# A minibinder on the surface of an Aha1-like domain

The surface this binder covers combines aromatic and aliphatic side chains, a loop with exposed backbone, and a helix bearing polar and charged groups. It belongs to an Activator of Hsp90 ATPase homologue 1/2-like C-terminal domain-containing protein from unclassified Planctomycetota, and the sequence shown may be one domain of that protein. All structures and changes in binding described here come from computation, not measurement.

Target sequence: MTRSTGSQKMSNQDPETVARYEFEVPMEGSAEAVWAALTESTNAWWLADFRILGADSTVTFDAVPGGLLAERGKGGAGLVWYTVQMIVPGRSLHLVGHIAPSWGGPTLTMLQLVIDARGGSTVLRVSDALIGVCTDKQVGFLESGWKQLFTEGLAKYVAAAL

Starting binder, 69 residues: EYEYDPNVEISPYYLGYFRTGFKIYKKYKSSGGDPETRKAFEKVLNELDPNERRMFFSYIKRKEEELNQ

Here is the predicted structure of the unmutated complex.
């Protein structure tokens, strides 16, 4: 039940916010190896704990403009994690994700991934901007998830391939 | 402690927190309710509103079923 108190009017709107986070993940491999792992071996490094459709789901990444980072499960179940907004092959991706109201949105997540090769070392730079209905808590949940997935998934996969 | 609801859709974007929370839950459960691990588990729950707690307990049940396979 919504009830106006004092001089406030009833509203069907939630407050919007804009939030950002960024971090880096060190990579033990060449920029080329990181890019190949990121875009061609997604199902291999995407941790089972991050498979919303079951541990035996398939996660694929069609790394082209308008392509999908998607998960597919049994019985036609499916999830779009992100859509590719922009790609510079071997260097960077701009990805857009939609967080449904039932998932804590409506919110857009605008994730940027940049592979940065520096004097014989490689880092993945991760930047995200969220706009919509979200809290500092929910932003932290998303940041924590990508940190775990890139560090324990992608980075370990790249290192093991050396 | 919280009622499992099989119809609750788990947010994909909460999985990082839920993964961490599940590790803490396992320590609490295996300790038989030890006060220190209980306090840690209560902190995990305190970050979650009622709907998020329903999601989290659905996540726990799914993970427990996967571990038993």
């Amino acid at each position: 039940m919504t009830r106006s108190t004092g001089s406030q009017k009833m509203s069907n709107q939630d407050p919007e916010t804009v939030a950002r986070y960024e971090f880096e993940v060190p990579m033990e491999g060449s920029a080329e190896a990181v890019w190949a792992a990121l875009t061609e071996s997604t199902n291999a490094w995407w941790l089972a704990d991050f498979r919303i459709l079951g541990a035996d789901s398939t996660v694929t990444f069609d790394a082209v403009p308008g392509g999908l980072l998607a998960e597919r499960g049994k019985g036609g179940a499916g999830l779009v994690w992100y859509t590719v907004q922009m790609i510079v092959p071997g260097r960077s991706l701009h990805l857009v994700g939609h967080i449904a109201p039932s998932w804590g949105g409506p919110t857009l997540t605008m994730l940027q991934l940049v592979i940065d090769a520096r004097g014989g070392s490689t880092v993945l730079r991760v930047s995200d901007a969220l706009i919509g209905v979200c809290t500092d808590k929910q932003v932290g949940f998303l940041e924590s998830g990508w940190k775990q997935l890139f560090t324990e998934g992608l980075a370990k996969y790249v290192a093991a391939a050396l | 402690e919280y009622e499992y609801d099989p119809n609750v859709e788990i947010s994909p974007y909460y999985l990082g927190y839920f993964r961490t929370g599940f590790k803490i839950y396992k320590k609490y459960k295996s300790s038989g309710g030890d006060p220190e691990t209980r306090k840690a588990f209560e902190k995990v729950l305190n970050e979650l509103d009622p709907n998020e707690r329903r999601m989290f307990f659905s996540y726990i049940k799914r993970k427990e079923e996967e571990l038993n396979q």

The binder meets the target through its opening loop, helix 1, helix 3 and the end of helix 2. Each round makes replacements in the reference, the best design so far, and is compared with it. Replaced residues always belong to the binder.

## The opening loop and helix 3

Round 1 pairs Ile10Thr with Glu52Asp. Loop residue Ile10 rests on the target's Ile52, while Glu52, in helix 3, forms a salt bridge with the target's Lys137. Computed binding goes down, and the starting design remains the reference. Thr10 only grazes the target, and Asp52 keeps no steady contact. Aspartate may be too short to reach the lysine, but the loss could come from either replacement.

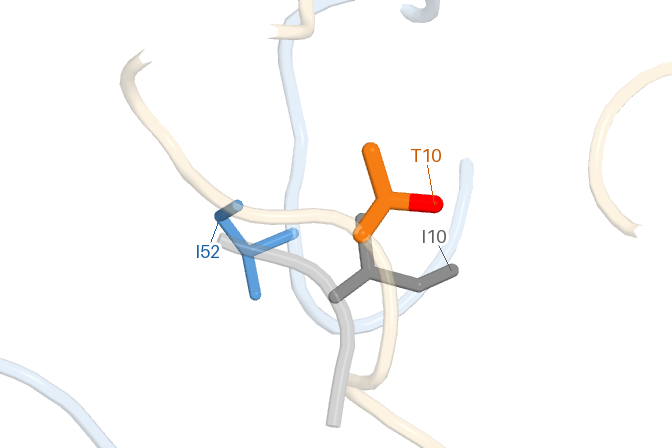
Ile10Thr beside the target's Ile52, with the old side chain in gray, the new one in orange and target residues in blue. Each close-up shows one of several predicted models, with close polar atoms joined by dashes; the text goes by what most predictions agree on, which may be fewer bonds.

Round 2 makes Glu52Trp, Met55His and Tyr59Ile, all in helix 3. Glu52 holds its salt bridge, while Met55 and Tyr59 merely brush the target's Ser102 and Asp49, respectively. The set is predicted to diminish binding sharply and is dropped. The binder cannot be placed on the target with confidence, so there are no new contacts to interpret.

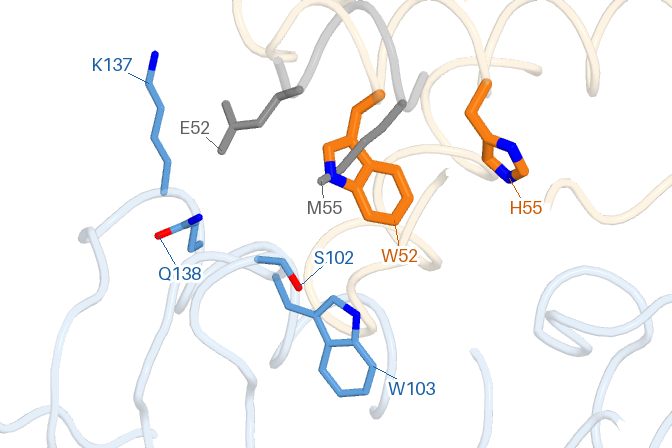
Glu52Trp and Met55His with the target's Ser102, Trp103, Lys137 and Gln138.

Round 3 combines Glu9Asp, Glu47Asp and Glu66Leu. Loop residue Glu9 hydrogen-bonds to the target's Ser102 and Trp103, the backbone of Glu47 in helix 2 bonds to its Lys137, and Glu66 in helix 3 skims its Gly54 and Ala55. The combination is predicted to be deleterious and is not kept. Asp47 preserves the backbone bond and Leu66 stays marginal, but Asp9 loses steady contact, making its shorter reach a plausible cause.

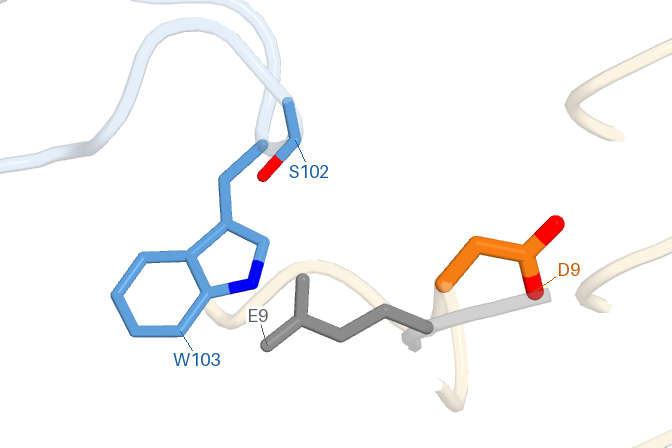
Glu9Asp with the target's Ser102 and Trp103.

## Around the target's Asp49

Round 4 tests Tyr13Trp and Arg19Tyr in helix 1. Tyr13 lies among the target's Trp81, Tyr82, Ile99, Trp103 and Leu142. Arg19 forms salt bridges with the target's Asp49 and Glu152, bonds to its Gln148 and leans on its Phe50. Computed binding falls, leaving the reference unchanged. Trp13 shifts away from the target's Trp81 toward its Thr107 and Leu130, and Tyr19 hydrogen-bonds to its Glu152. The added ring surface may not repay the lost charge pairing.

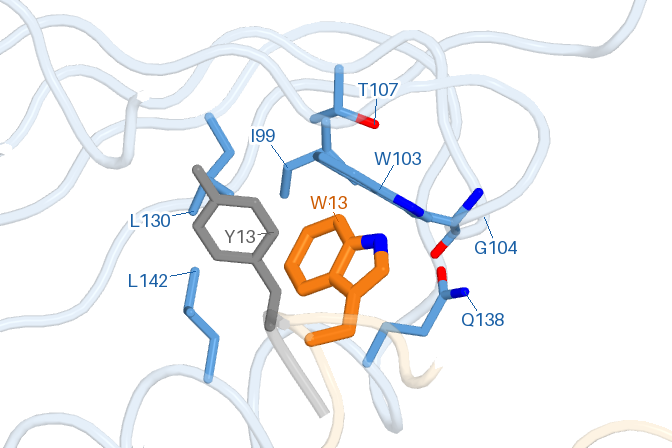
Tyr13Trp among the target's Ile99, Trp103, Gly104, Thr107, Leu130, Gln138 and Leu142.

Round 5 makes Arg19His alone, changing the residue that spans the target's Asp49 and Glu152. This is predicted to be strongly deleterious and is set aside. His19 holds only the target's Asp49, and the binder's Tyr14 no longer packs against its Gln138. In this setting, the shorter, mostly uncharged histidine seems unable to link the loop and helix of the target.

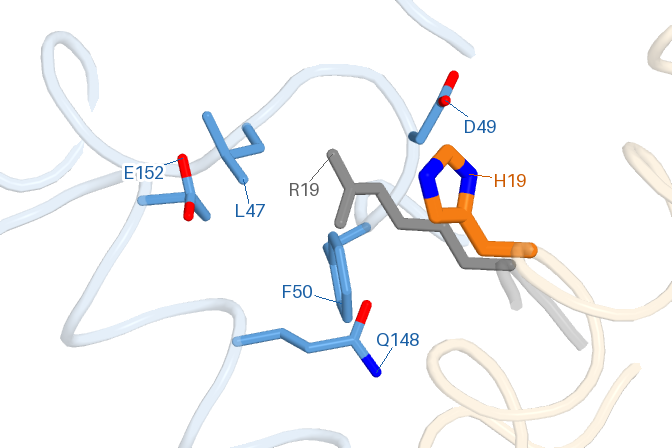
Arg19His with the target's Asp49, Phe50, Gln148 and Glu152.

Round 6 introduces Lys63Arg in helix 3, where the lysine forms a salt bridge with the target's Asp49. The replacement is predicted to boost binding and enters the reference. Arg63 lies against that aspartate without a steady salt bridge, while the binder's Lys23 gains one with the target's Glu152. Other contacts come and go, so the benefit may reflect a small resettling of the binder.

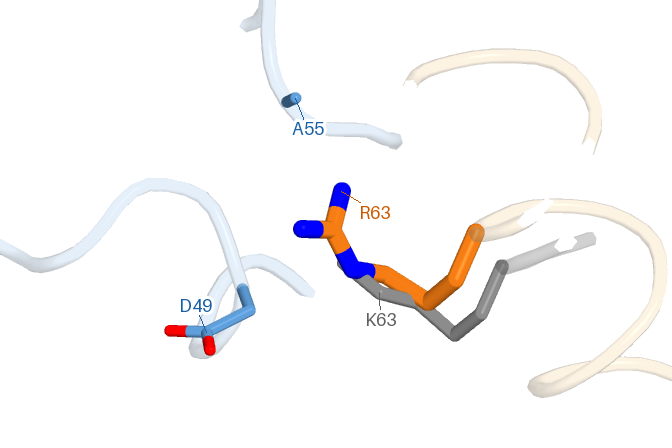
Lys63Arg with the target's Asp49 and Ala55.

## Helix 1 and the flanking loops

Round 7 tries Leu15Ala, at a helix 1 residue nestled against the target's Phe50, Ile52 and Trp81. It is predicted to be neutral, so the leucine stays. Ala15 reaches only the target's Phe50, but the binder's Tyr13 regains contact with its Trp81 and Pro12 with its Leu79. These neighbours may compensate for the missing bulk.

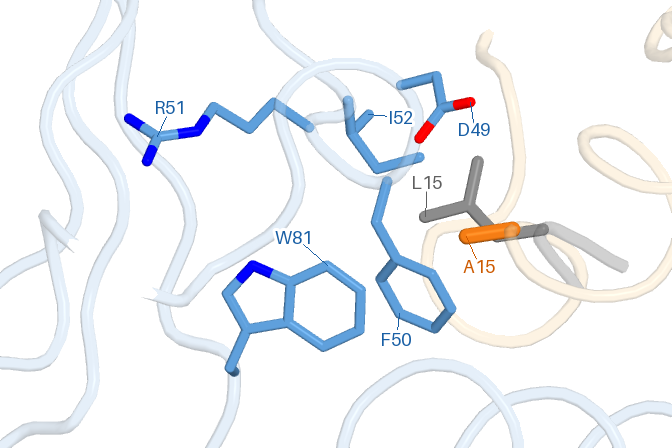
Leu15Ala with the target's Phe50, Ile52 and Trp81.

Round 8 brings together Glu9Leu, Arg62Thr and Glu66Leu. Glu9 hydrogen-bonds to the target's Trp103. From helix 3, Arg62 bonds to the backbone of the target's Arg51 and Ile52, and Glu66 to that of its Ala55. Computed binding drops steeply, and none is retained. Leu9 hardly meets the target, Thr62 has no steady partner, and Leu66 only rests on the target's Ala55. Losing hydrogen bonds on both flanks is a likely explanation.

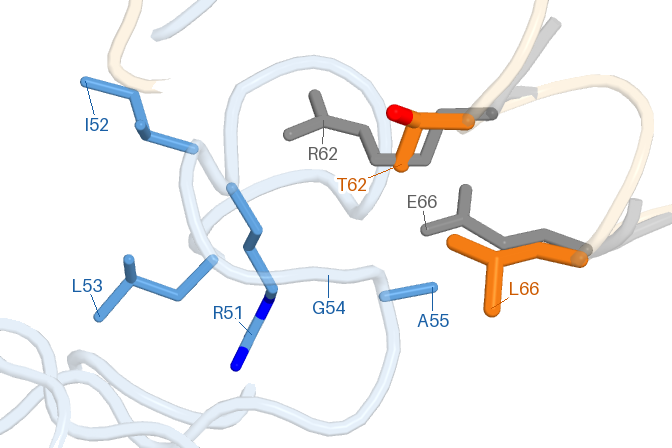
Glu66Leu and Arg62Thr along the target's Arg51, Ile52, Leu53, Gly54 and Ala55.

Round 9 makes Tyr13Ile and Tyr59Phe. Tyr13 now sits among the target's Ile99, Gly104, Gln138 and Leu142 and bonds to its Thr107, while Tyr59 bonds to the backbone of its Asp49. Computed binding goes up, and both replacements are carried forward. Ile13 touches just the target's Ile99 and Gln138. Phe59 lies against the target's Asp49, with which Arg63 now forms a salt bridge. A more compact residue 13 may let the binder seat better, though the two effects cannot be separated.

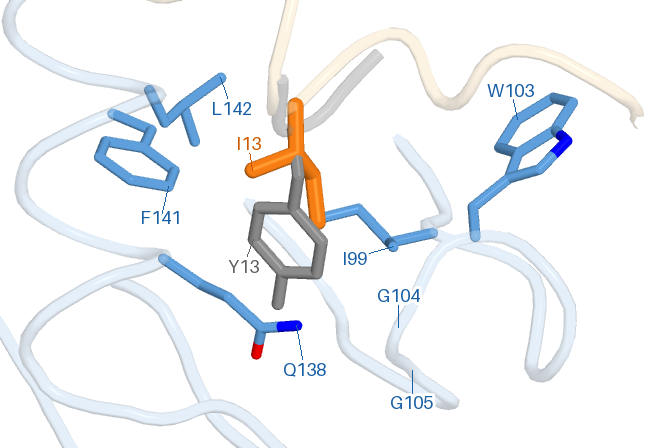
Tyr13Ile with the target's Ile99, Trp103, Gln138, Phe141 and Leu142.

## The target's acidic pair and Phe141

Round 10 tests Arg19Ala with Glu66Arg. Arg19 still bridges the target's Asp49 and Glu152, and Glu66 bonds to the backbone of its Ala55. The pair is predicted to diminish binding greatly and is discarded. Ala19 merely touches the target's Asp49, and Arg66 lies along its Gly54 and Ala55 without the hydrogen bond. Both positions give up polar interactions, and either could matter.

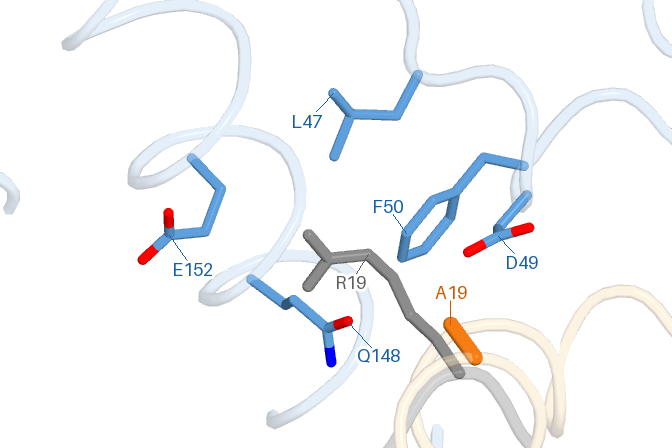
Arg19Ala with the target's Asp49, Phe50, Gln148 and Glu152.

Round 11 makes Val8Ile and Tyr17Ile. Val8, in the opening loop, has no lasting target contact, and Tyr17, in helix 1, leans on the target's Phe141. Computed binding is essentially unchanged, and the reference stands. Ile8 stays clear of the target and Ile17 keeps the same partner, suggesting that this contact needs nonpolar surface but not necessarily a ring.

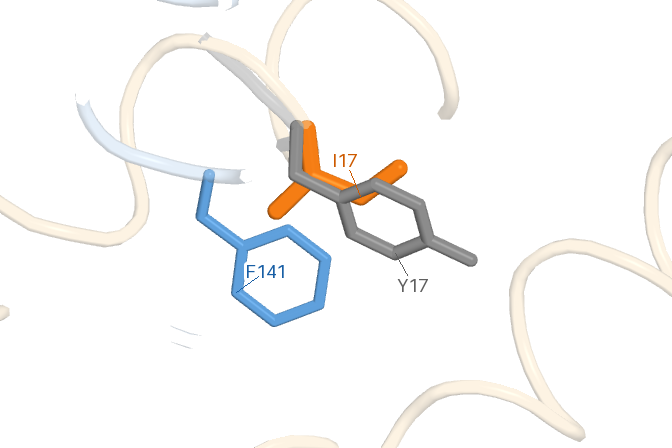
Tyr17Ile beside the target's Phe141.

Round 12 combines Arg19Asn, Lys23Asn and Arg62Tyr. Arg19 and its helix 1 neighbour Lys23 both pair with the target's Glu152, and Arg62 bonds to the backbone of its Arg51 and Ile52. These replacements are predicted to be highly deleterious and are left behind. Asn19 touches only the target's Asp49, Asn23 loses contact, and Tyr62 bonds to the backbone of its Gly54 instead. Removing so much positive charge beside an acidic patch probably contributes.

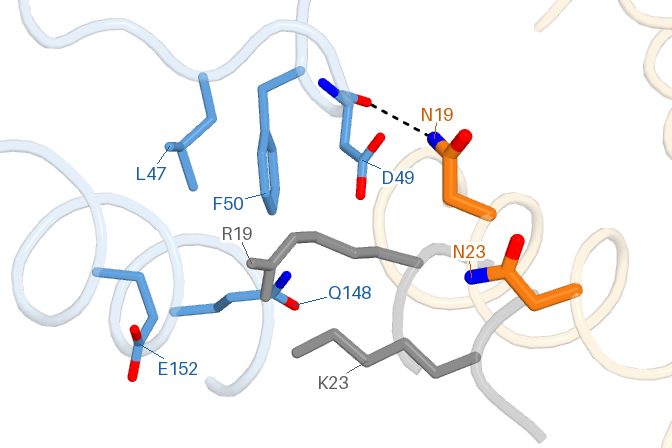
Arg19Asn and Lys23Asn with the target's Asp49, Phe50, Gln148 and Glu152.

Round 13 joins Tyr17Ile, Arg19His and Glu47Lys. Tyr17 rests on the target's Phe141, Arg19 spans its Asp49 and Glu152, and the backbone of Glu47 bonds to its Lys137. The trio is predicted to be beneficial and becomes part of the reference. Ile17 and Lys47 keep the old contacts. Unlike in round 5, His19 hydrogen-bonds to both of the target's acids and also lies against its Phe50 and Gln148. The replacements made since then may position histidine to span the gap, although no single member of this trio can be credited.

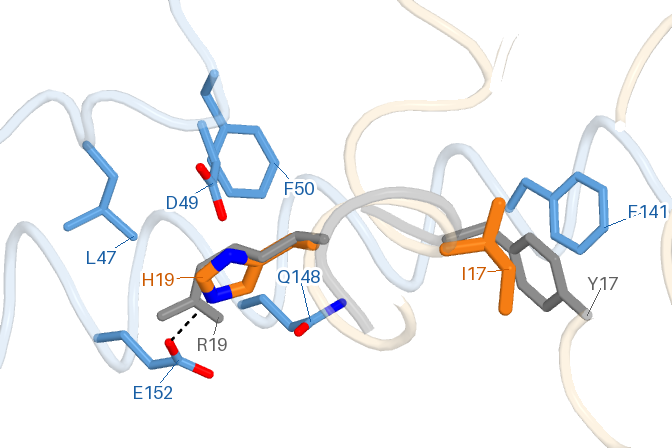
Arg19His and Tyr17Ile with the target's Asp49, Phe50, Phe141, Gln148 and Glu152.

Round 14 tries Ile17Leu and Glu66Gln. Ile17 contacts the target's Phe141, and Glu66 lies on its Gly54 and Ala55, bonding to the latter's backbone. Computed binding goes down markedly, so neither is adopted. Leu17 keeps its partner, but the binder's Leu48 slips off that same phenylalanine, and Gln66 lacks the backbone bond. Disturbed packing, the loss of a carboxylate, or both may be responsible.

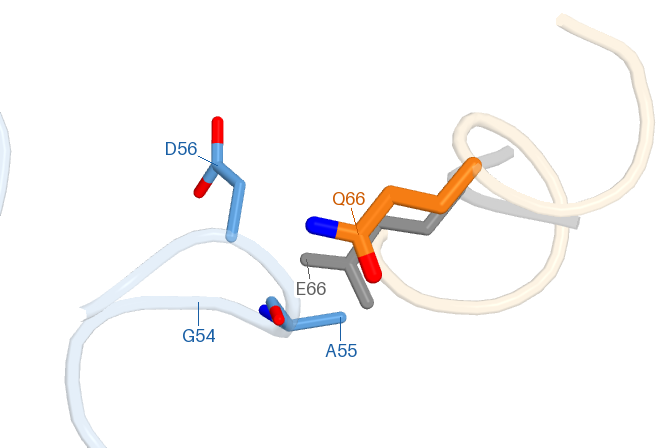
Glu66Gln with the target's Gly54, Ala55 and Asp56.

## The target's tryptophans and the rim

Round 15 makes Pro12Phe, Leu15Val and Arg63His. Pro12, at the start of helix 1, fits against the target's Ile52, Trp81 and Trp103. Leu15 touches the target's Phe50, Ile52 and Trp81, and Arg63 pairs with its Asp49. The set is predicted to diminish binding severely and is not kept. Val15 retains its partners, but Phe12 leaves the target's Ile52 and Trp103 for its Tyr82, Thr109 and Leu142. The binder's Ser11 loses its bond to the target's Trp103, and His63 forms no salt bridge. The large ring may displace this end of the helix.

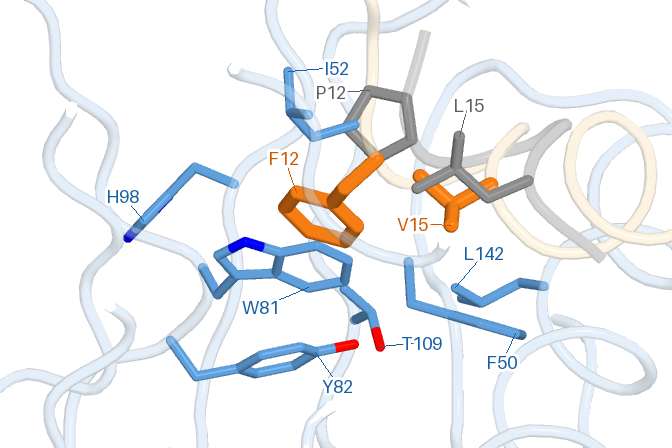
Pro12Phe and Leu15Val with the target's Phe50, Ile52, Trp81, Tyr82, Thr109 and Leu142.

Round 16 pairs Ile13Thr with Phe22Asn in helix 1. Ile13 contacts the target's Ile99 and Gln138, while Phe22 only brushes its Asp49. Computed binding declines, and the reference holds. Asn22 gains a hydrogen bond to that aspartate, but Arg63 stops packing against it, and Thr13 loses the target's Ile99. Threonine may be too small or polar for this spot.

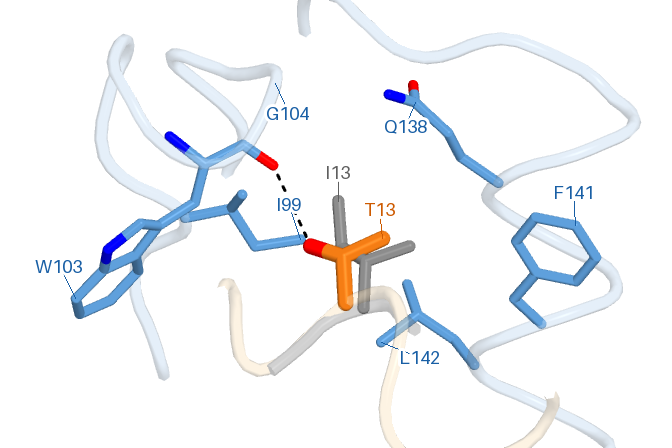
Ile13Thr with the target's Ile99, Trp103, Gln138, Phe141 and Leu142.

Round 17 makes Glu52Trp by itself, at the salt bridge to the target's Lys137. It is predicted to be severely deleterious, and glutamate stays. As in round 2, no reliable binding arrangement emerges, so this replacement alone is enough to unsettle the model. Lost charge and added bulk are both possible causes.

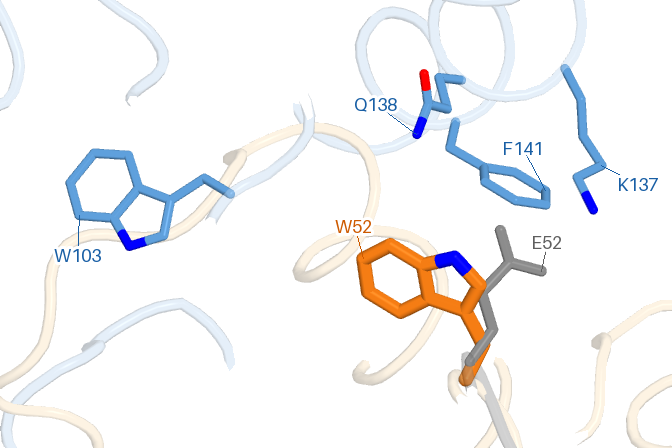
Glu52Trp laid onto the earlier design's pose, with the target's Trp103, Lys137, Gln138 and Phe141.

Round 18 combines Glu9Ile, Ser11Phe and Glu66Met. In the opening loop, Glu9 and Ser11 hydrogen-bond to the target's Trp103, the serine to its backbone, while Glu66 bonds to the backbone of its Ala55. Computed binding goes far down, and the replacements are dropped. Ile9 loses contact, Phe11 lies on the target's Ser102 and Trp103, and Met66 touches its Ala55. Nonpolar contact appears to be a poor substitute for these hydrogen bonds.

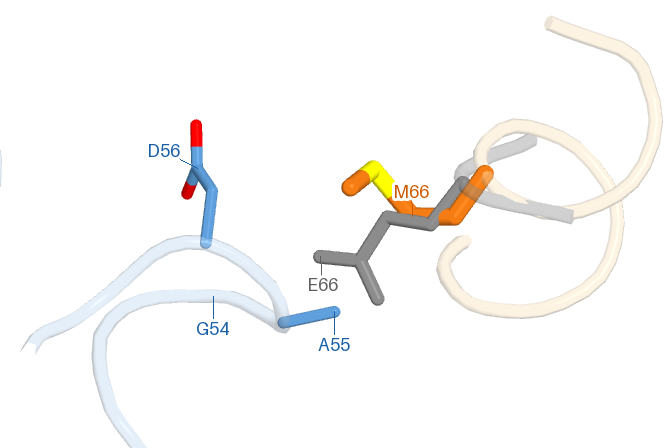
Glu66Met with the target's Gly54, Ala55 and Asp56.

## The whole interface

The best design is the reference from round 13, carrying Tyr13Ile, Tyr17Ile, Arg19His, Glu47Lys, Tyr59Phe and Lys63Arg. Its interface is modelled with confidence, and it is predicted to bind far better than the starting design.

Final binder: EYEYDPNVEISPIYLGIFHTGFKIYKKYKSSGGDPETRKAFEKVLNKLDPNERRMFFSFIKRREEELNQ

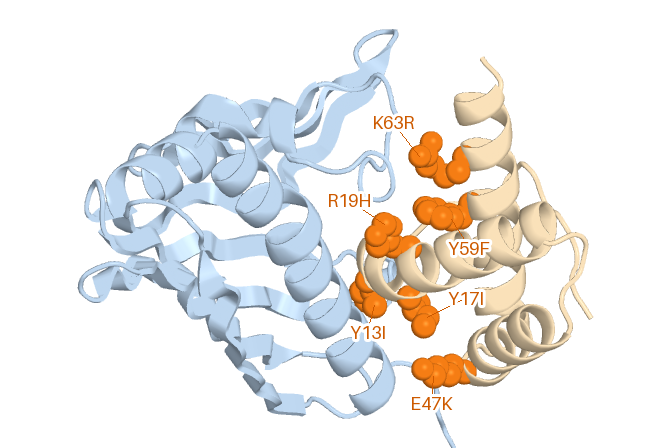
The final complex, with the target in pale blue, the binder in pale orange and side chains that differ from the start as orange spheres.

On the nonpolar part of this target, the predictions favor modest side chains: Pro12 against the target's tryptophans, Ile13 on its Ile99, and Ile17 and Leu48 on its Phe141. Position 15 tolerates alanine, whereas variants with a larger ring at 12 or 13 fare worse.

At the acidic patch, they favor a residue 19 that reaches both the target's Asp49 and Glu152, either arginine or, in suitable surroundings, histidine. Lys23 and Arg63 add positive charge, and Phe59 lies alongside.

Around the rim, they favor keeping Glu9 and Ser11 on the target's Trp103, Glu52 on its Lys137, and Glu66 on the backbone of its Ala55. Most of this evidence comes from combined replacements, but it argues against shortening these glutamates or trading the rim's polar groups for nonpolar ones, most directly against tryptophan at binder position 52.